# Design review: a minibinder for the acetolactate synthase small subunit

The target is the acetolactate synthase small subunit.

Target sequence: MSRHVLSVLVENEPGVLSRISGLFSGRGFNIESLNVGPTLERDVSLMTISTSAPEVIIEQIIKQLRKLVTVIKVVDMNEHKAVEREMVLVKVSAMDTSRAEILRIVDIFRCKVVDVAADELTIEATGNRDKVGAIIDLLRRFGIKEIARTGTVALKRSMQ

Starting binder: SDRKITSYEDVRRAGGRVVVTIFVTIENPDGSTLHIFLRFAVDAGDAEEVIADAREFVRRLIEN

In silico complex, binder last:
């Protein structure tokens, strides 16, 4: 099992998502996150899949994706230097006794407080998988009420 | 048995196009998670069919 980040450039037309979902079924393909967003080109979207699977399964999925007519490009980011980011919003219990410590964590990790209430704070954090995971883990002991995550987005680094 | 699911869907018009946002977070009892975020824009004439495709895609990923 190894973690891969796959970048899939797709056309926004009916049926494309159904065809892609069919490839994941019954293959031991454990998706951790899936993010789809628009690109600079009209009717083209970028799908970023973070997954853990055996290497042979990853290779099979990539081959099958490349056979789809509406799939323009498939990149395994593990084969490249890449920038990977995720944004999370975390609603955390913030009682009088814990509020100051939560704010110190926010300051140390350069997060943002985006909402304040008498007994809770909402924190925005952006970073790579390790940073976002570390912040979530540090906040767990205060009580996480809600969490919203974009999942991984990735681009290849520029050649220098 | 005790999966936590947070989901949102938003469909808005923007200058002859329709912008769809679908957001799902699942926390499984074993500690594993699934995070789905879809945002795309389509011509209004294609919107209903593409939205249905996206909803079915999310449904199938959730059931996988």
């Amino acid at each position: 099992m190894s973690r891969h980040v796959l970048s899939v450039l797709v056309e926004n037309e009916p049926g494309v998502l159904s065809r892609i979902s069919g490839l994941f079924s019954g293959r031991g393909f454990n998706i951790e996150s899936l993010n789809v967003g628009p690109t600079l080109e009209r009717d083209v979207s970028l799908m970023t899949i973070s997954t853990s699977a055996p290497e042979v399964i990853i290779e099979q999925i990539i081959k099958q994706l490349r056979k789809l007519v509406t799939v323009i490009k498939v990149v395994d980011m593990n084969e490249h230097k890449a920038v990977e980011r995720e944004m999370v919003l975390v609603k955390v219990s913030a009682m009088d006794t814990s509020r100051a410590e939560i704010l110190r964590i926010v300051d140390i990790f350069r997060c943002k407080v985006v909402d304040v209430a008498a007994d809770e704070l909402t924190i925005e954090a952006t970073g790579n998988r390790d940073k976002v995971g570390a912040i979530i883990d540090l906040l767990r002991r205060f009580g996480i009420k809600e969490i919203a995550r974009t999942g991984t987005v990735a681009l290849k680094r520029s050649m220098q | 048995s005790d999966r936590k699911i947070t989901s949102y869907e938003d469909v808005r018009r923007a200058g002859g196009r329709v912008v769809v946002t679908i957001f799902v977070t699942i926390e499984n009892p074993d500690g594993s998670t699934l995070h789905i975020f879809l945002r795309f824009a389509v011509d209004a004439g294609d919107a209903e069919e593409v939205i249905a495709d996206a909803r079915e895609f999310v449904r199938r990923l959730i059931e996988n």

Every structure and outcome here is a computer prediction of the interface, and none is a laboratory measurement.

## The binder's helix and strands

Trial 1 makes the change D53I in the binder's helix. D53 hydrogen-bonds to the target's backbone from G15 to S18, and also to the S18 side chain. For this variant, the predicted strength of binding shrinks, and no reliable pose emerges. The aspartate probably caps the start of a target helix, accepting hydrogen bonds from exposed backbone amides as isoleucine cannot.

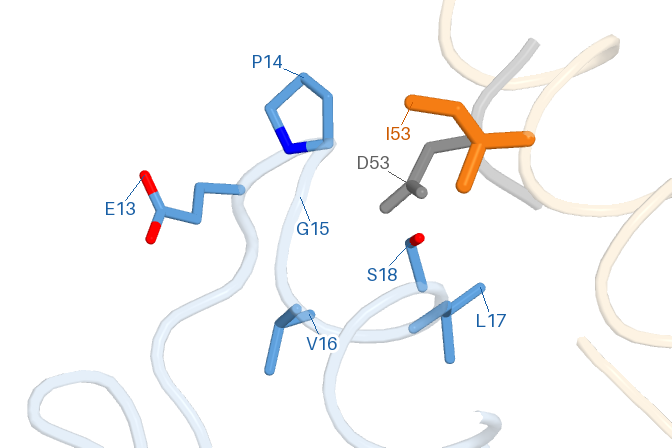
D53I beside target residues E13 to S18, with the old side chain gray, the new one orange and the target's residues blue. Throughout, dashed lines are the polar contacts of just the one model drawn; only those that persist from model to model count as bonds in the text.

Trial 2 combines E27Q in the binder's second strand with D43L in its third. E27 has no steady partner, while D43 forms a salt bridge with target R42 and lies near the like charge of target D43. The predicted call is worse. The binder has no dependable placement, and the loss cannot be assigned to either change.

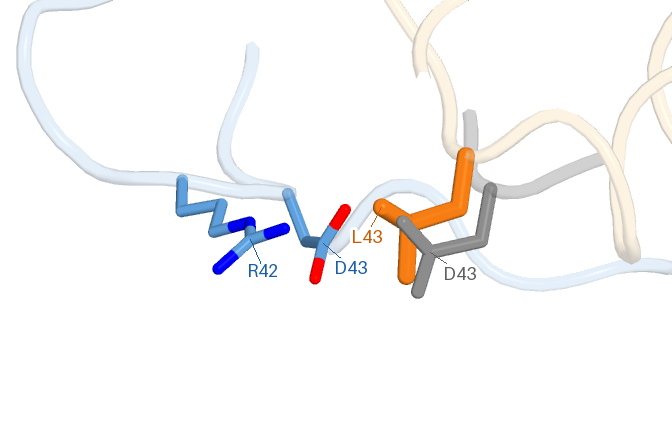
D43L beside target R42 and D43.

Trial 3 pairs D43N, at the same salt bridge, with T25Q in the second strand, where T25 only grazes target I147 to R149. Together they are predicted to leave binding about as it is. Q25 hydrogen-bonds to the backbone of target I147 and R149, and N43 to target R42, so neutral hydrogen bonds may be standing in for the charge pair.

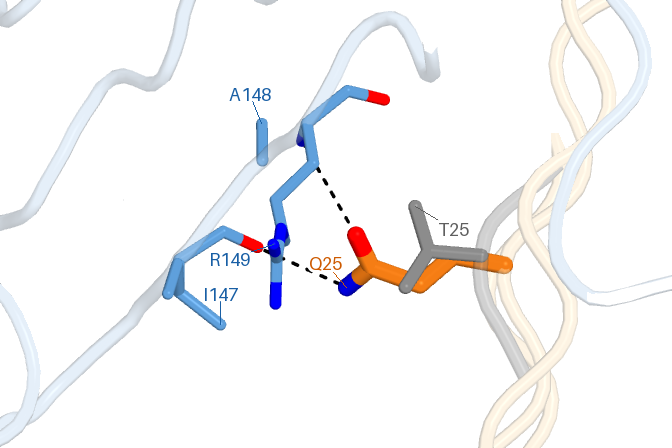
T25Q beside target I147, A148 and R149.

Trial 4 makes R17W and H35N. Binder R17, in the second strand, rests against target R42 despite their like charge and forms a salt bridge with target D43. H35, in the third strand, pairs its backbone with target E32 and L34 and touches S33 and R149. The computed affinity stays roughly flat. W17 still lies against target R42 and N35 keeps the histidine's contacts, but both salt bridges to target R42 and D43 disappear, suggesting that neither is essential.

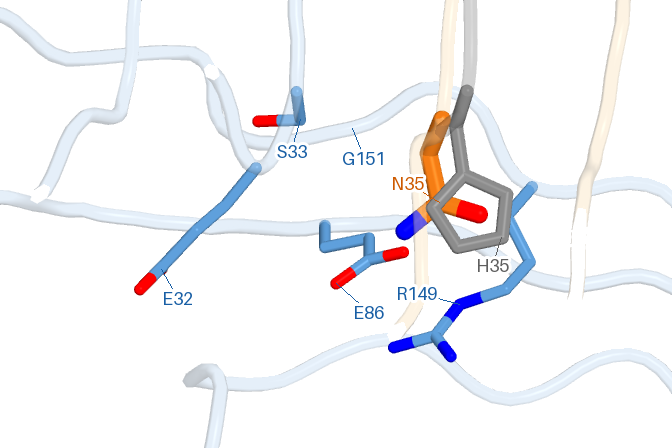
H35N among target E32, S33, E86, R149 and G151.

## The hydrophobic face and the paired strand

Trial 5 makes L34I, F37Y and F57Y. In the third strand, binder L34 touches target I31, while F37 pairs with the backbone of target L34 and V36 and lies against N35 and T150. From the helix, F57 meets target L17, I20, S21, F24 and L34. The binder ends up with far worse predicted binding and no trustworthy pose. A hydroxyl may be hard to bury in that nonpolar patch, but any of the changes could be responsible.

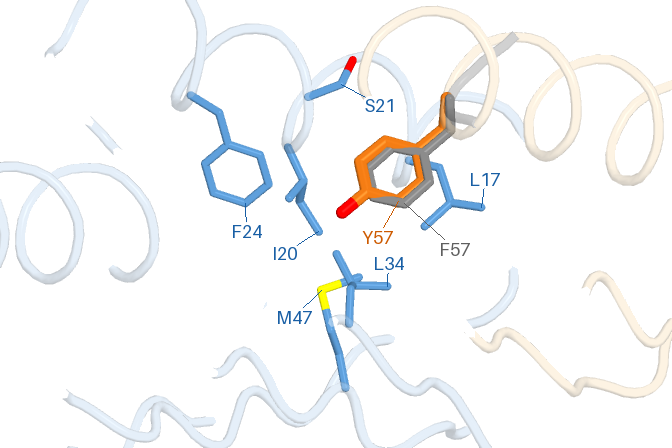
F57Y among target L17, I20, S21, F24, L34 and M47, with the variant laid onto the earlier design's pose.

Trial 6 combines L38W, E49Y and F57T. Strand residue L38 touches target V36, helix residue E49 touches target P14, and F57 fills the patch just described. The predicted effect is strongly unfavorable, again without a reliable pose. Tryptophan may crowd the strand pairing, or threonine may suit the helix and patch poorly; the trial does not separate these explanations.

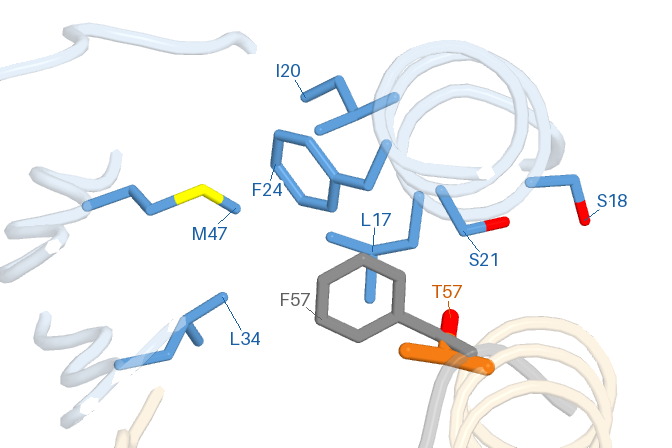
F57T near target L17, S18, I20, S21, F24, L34 and M47, with the variant laid onto the earlier design's pose.

## Around the target's N12 to P14 loop and R42

Trial 7 makes E49D alone, shortening the helix residue that lies against target P14. The predicted strength of binding holds about level. D49 has no steady target contact, which suggests that this touch on the proline contributes little.

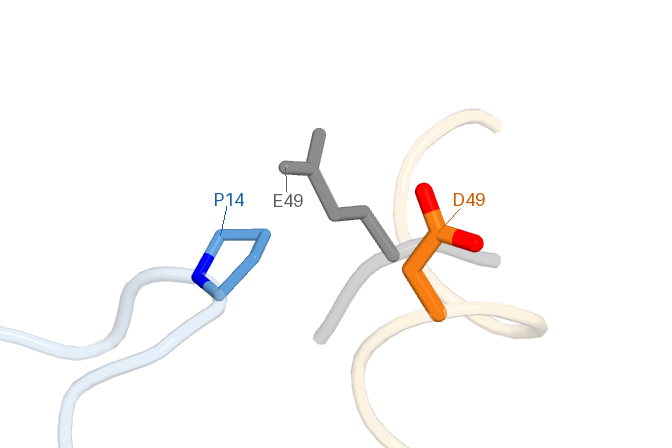
E49D beside target P14.

Trial 8 makes F40D, D53E and L61V. F40, in the third strand, brushes target N12 and S45; D53 caps the target helix; and helix residue L61 rests on target F24. The computed verdict is far worse, with no dependable pose. Glutamate keeps the charge but may overreach the cap, although the new charge at 40 and the smaller side chain at 61 are also suspects.

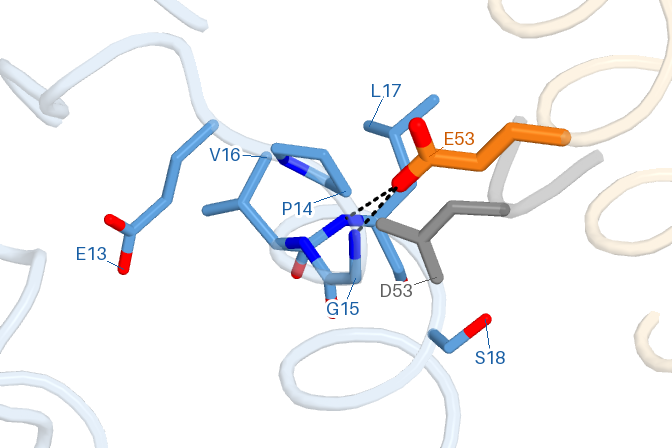
D53E beside target residues E13 to S18.

Trial 9 makes D46K in the loop before the binder's helix, where D46 has no steady target contact. This change is predicted to strengthen binding, and it is carried into the running best. K46 forms a salt bridge with target E13, and binder V42 now touches target N12. Placing a positive charge instead of a negative one near the glutamate is the likely benefit.

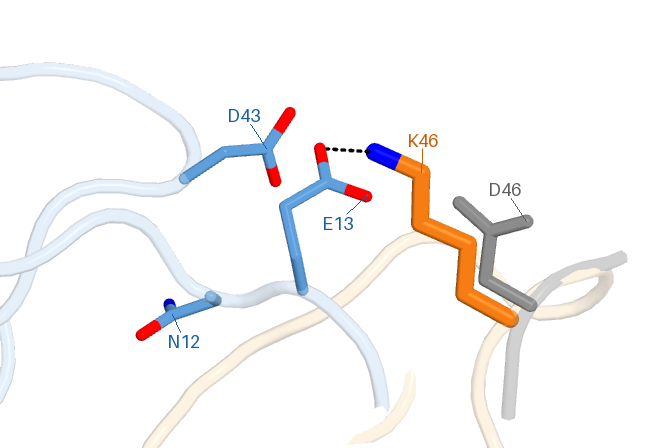
D46K near target N12, E13 and D43.

Trial 10 makes D43K, reversing the charge that pairs with target R42 and neighbors target D43. The computed affinity goes down against the new running best. K43 makes only marginal contact with target D43, so it seems to give up one partner without securing the other.

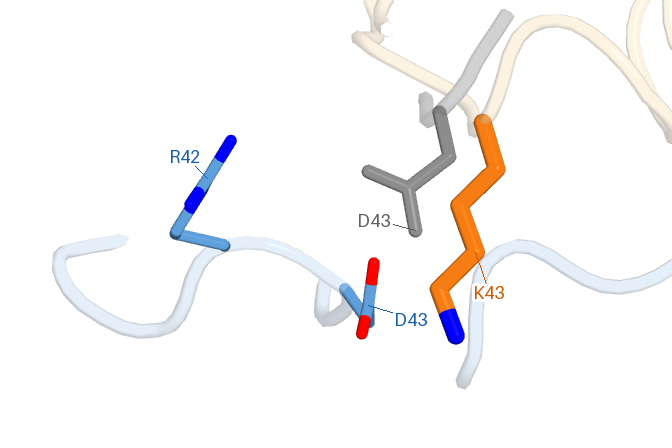
D43K beside target R42 and D43.

Trial 11 makes V50S and R60L in the helix. V50 lies against target P14, and R60 skims target S18 and S21. The binder is predicted to bind about as well as before. L60 settles against target S21, but S50 nearly loses P14, and the binder's contacts from T25 to target R149, R39 to P38 and V42 to N12 lapse. Gains and losses may cancel.

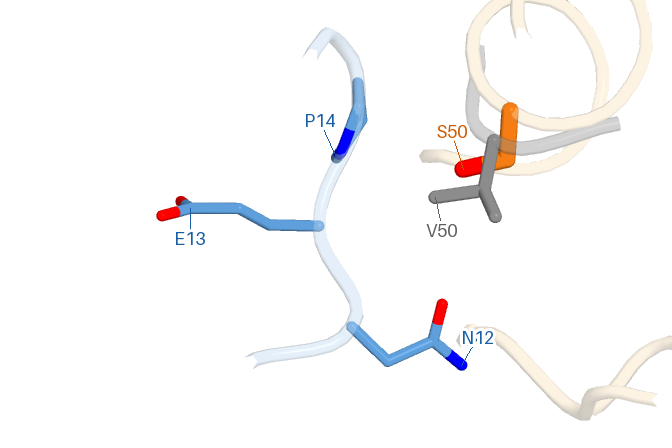
V50S near target N12, E13 and P14.

## The target's E32 to P38 strand and the neighboring helix

Trial 12 makes L38I, at the binder strand position that touches target V36. The predicted effect is essentially neutral, and the running best stays. I38 reaches target L34 as well as V36, while binder F23 gains target R149 and F40 gains N12 and S45. These extra contacts bring no clear advantage.

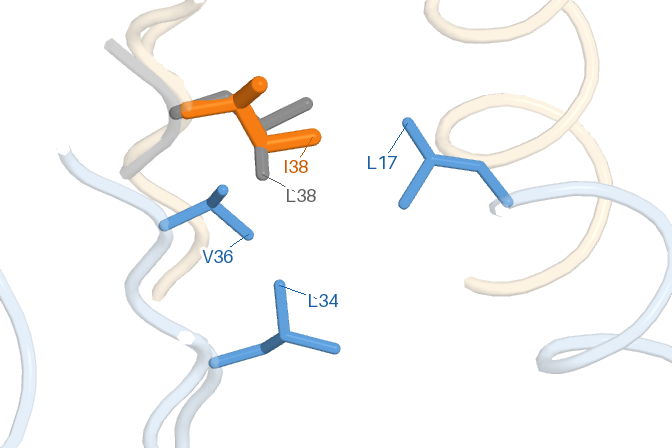
L38I near target L17, L34 and V36.

Trial 13 combines L38I with H35A and F37N. Besides pairing with the target's backbone, H35 touches target S33 and by now hydrogen-bonds to R149, F37 covers N35 and T150, and L38 touches V36. For this variant, the predicted strength of binding grows greatly, and all three changes enter the running best.

The backbone pairing survives, and I38 again reaches target L34. A35 gives up the hydrogen bond to target R149, while binder T33 gains one. Binder F23 and T25 also settle on target R149 and A148. Since L38I alone was neutral, the gain probably needs one or both of the smaller side chains, which may let the strands sit together more comfortably.

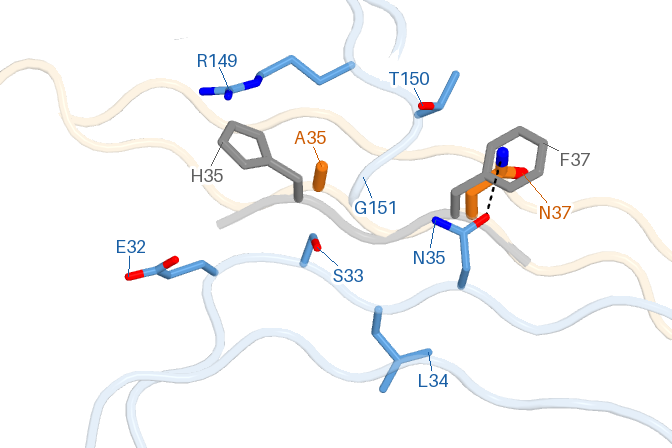
H35A and F37N among target E32 to N35 and R149 to G151.

Trial 14 makes D43R and R60I. Binder D43 still pairs with target R42, and R60 now hydrogen-bonds to target S21. The predicted call is better, and both changes are kept. R43 forms a salt bridge with target D43, though it sits near the like charge of R42, and I60 lies against target S21. Binder V42 gains target E13 and P14 and F57 gains M47, while F23 and F40 lose contacts. Arginine may reach the aspartate better than lysine did, but neither change is tested alone.

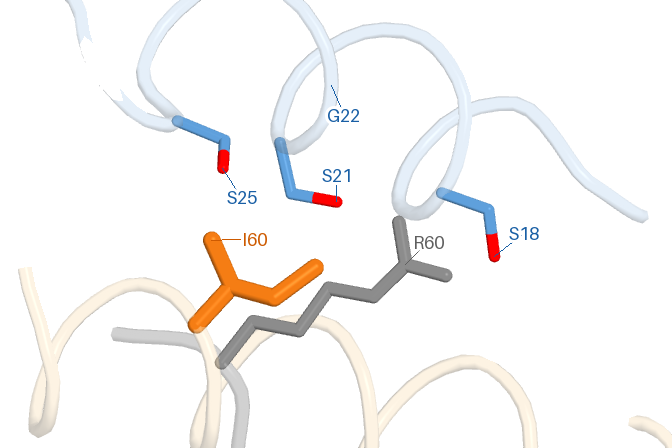
R60I near target S18, S21, G22 and S25.

Trial 15 makes I38L and L61A. Binder I38 touches target V36, and L61 rests on target F24 and L34. The pair is predicted to weaken binding severely. The pose shifts, neither new residue holds a steady contact, and binder R17 and F40 lose their packing against the target. Leucine at 38 was tolerated earlier, so the lost bulk at 61 is the likelier cause, though the surrounding sequence has since changed.

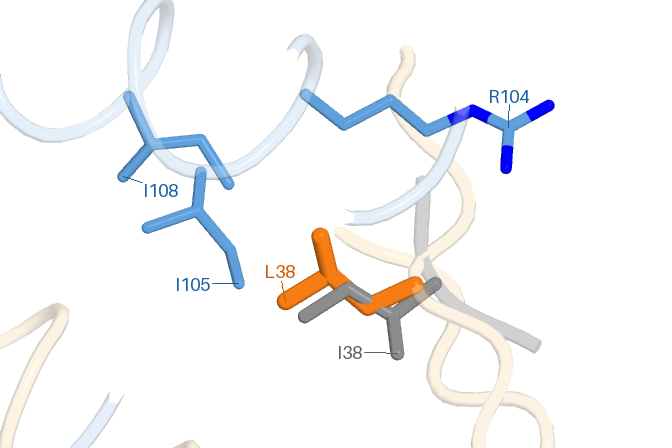
I38L near target R104, I105 and I108, with the old binder laid onto the new pose.

Trial 16 makes R39H, at a binder strand position whose backbone pairs with target V36. The computed affinity is about flat. H39 keeps the pairing and touches target P38, while binder D53 loses its bond to the backbone of target S18. The backbone probably matters more than the side chain at 39.

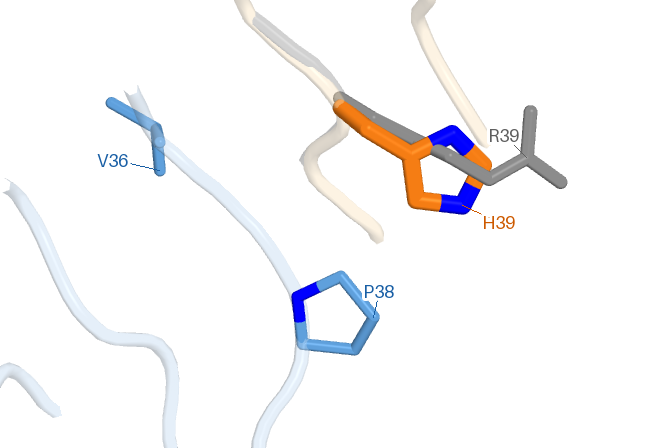
R39H beside target V36 and P38.

Trial 17 makes A35V and I38A. Binder A35 pairs with target E32 and L34 and touches R149, while I38 touches V36. The binder ends up binding far worse in the prediction. V35 adds target S33, T150 and G151, and A38 still touches V36, but binder T25 and T33 lose their packing on target A148 and R149, and contacts around target N12 rearrange. Branching at 35 may crowd a site that accepted unbranched residues, or alanine may underfill 38.

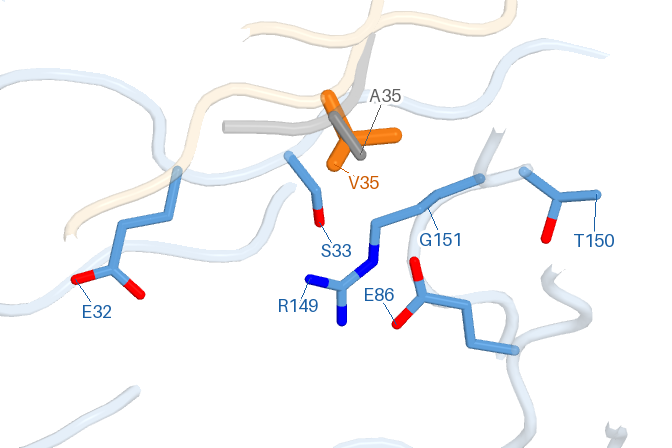
A35V among target E32, S33, E86 and R149 to G151.

## The binder's ends and helix

Trial 18 makes K4R, F57A and N64Q. K4, in the first strand, grazes target I144; F57 meets target L17, I20, S21, L34 and M47; and terminal N64 hydrogen-bonds to the backbone of target F29. The predicted effect is favorable, and all three changes are kept.

R4 hydrogen-bonds to the backbone of target I144 and K145. Q64 lies against target N30 and I31 and bonds to the I31 backbone, while A57 touches only target L17 and S18. Binder A41 also gains a backbone bond to target N12. The new bonds may offset the lost ring, or alanine may let the helix sit closer. No change can take sole credit, but an aromatic at 57 appears dispensable in this design.

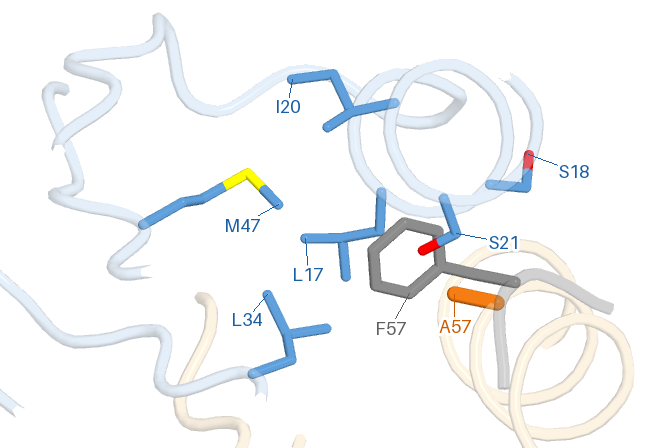
F57A near target L17, S18, I20, S21, L34 and M47.

## What the target wants

The best design comes from trial 18 and carries K4R, H35A, F37N, L38I, D43R, D46K, F57A, R60I and N64Q. Its interface is modelled with confidence, and its predicted binding is far better than the starting binder's.

Final binder: SDRRITSYEDVRRAGGRVVVTIFVTIENPDGSTLAINIRFAVRAGKAEEVIADAREAVRILIEQ

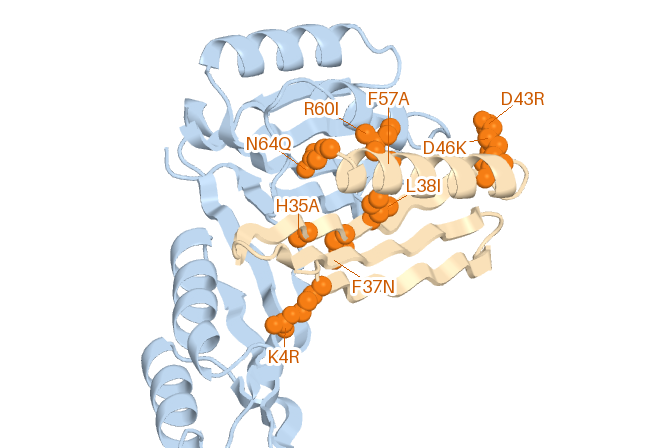
The final complex, with the target pale blue, the binder pale orange and the side chains that differ from the start as orange spheres.

The predictions favor a binder strand whose positions 35, 37 and 39 pair with the backbone of target E32, L34 and V36. Alanine at 35, asparagine at 37 and isoleucine at 38 do well together, with binder T25 and T33 holding target R149. The clearest single preferences are aspartate at 53, capping the target helix at G15 to S18, and lysine at 46, facing target E13.

Along the binder's helix, the predictions favor nonpolar side chains: alanine at 57, isoleucine at 60 and leucine at 61, against target L17, S18, S21, I31 and L34. Arginine at 4 and glutamine at 64 reach exposed target backbone, and arginine at 43 accompanies a gain. Except for leucine 61, which is original, these choices are supported only in combination. Positions 39 and 49 tolerate the substitutions tried alone.

The predictions argue against replacing D53 and against lysine at 43. Shrinking L61, putting tyrosine or threonine at 57, and using tryptophan or alanine at 38 also deserve caution, though each fares badly only alongside other changes. Added contacts alone do not reliably improve predicted binding.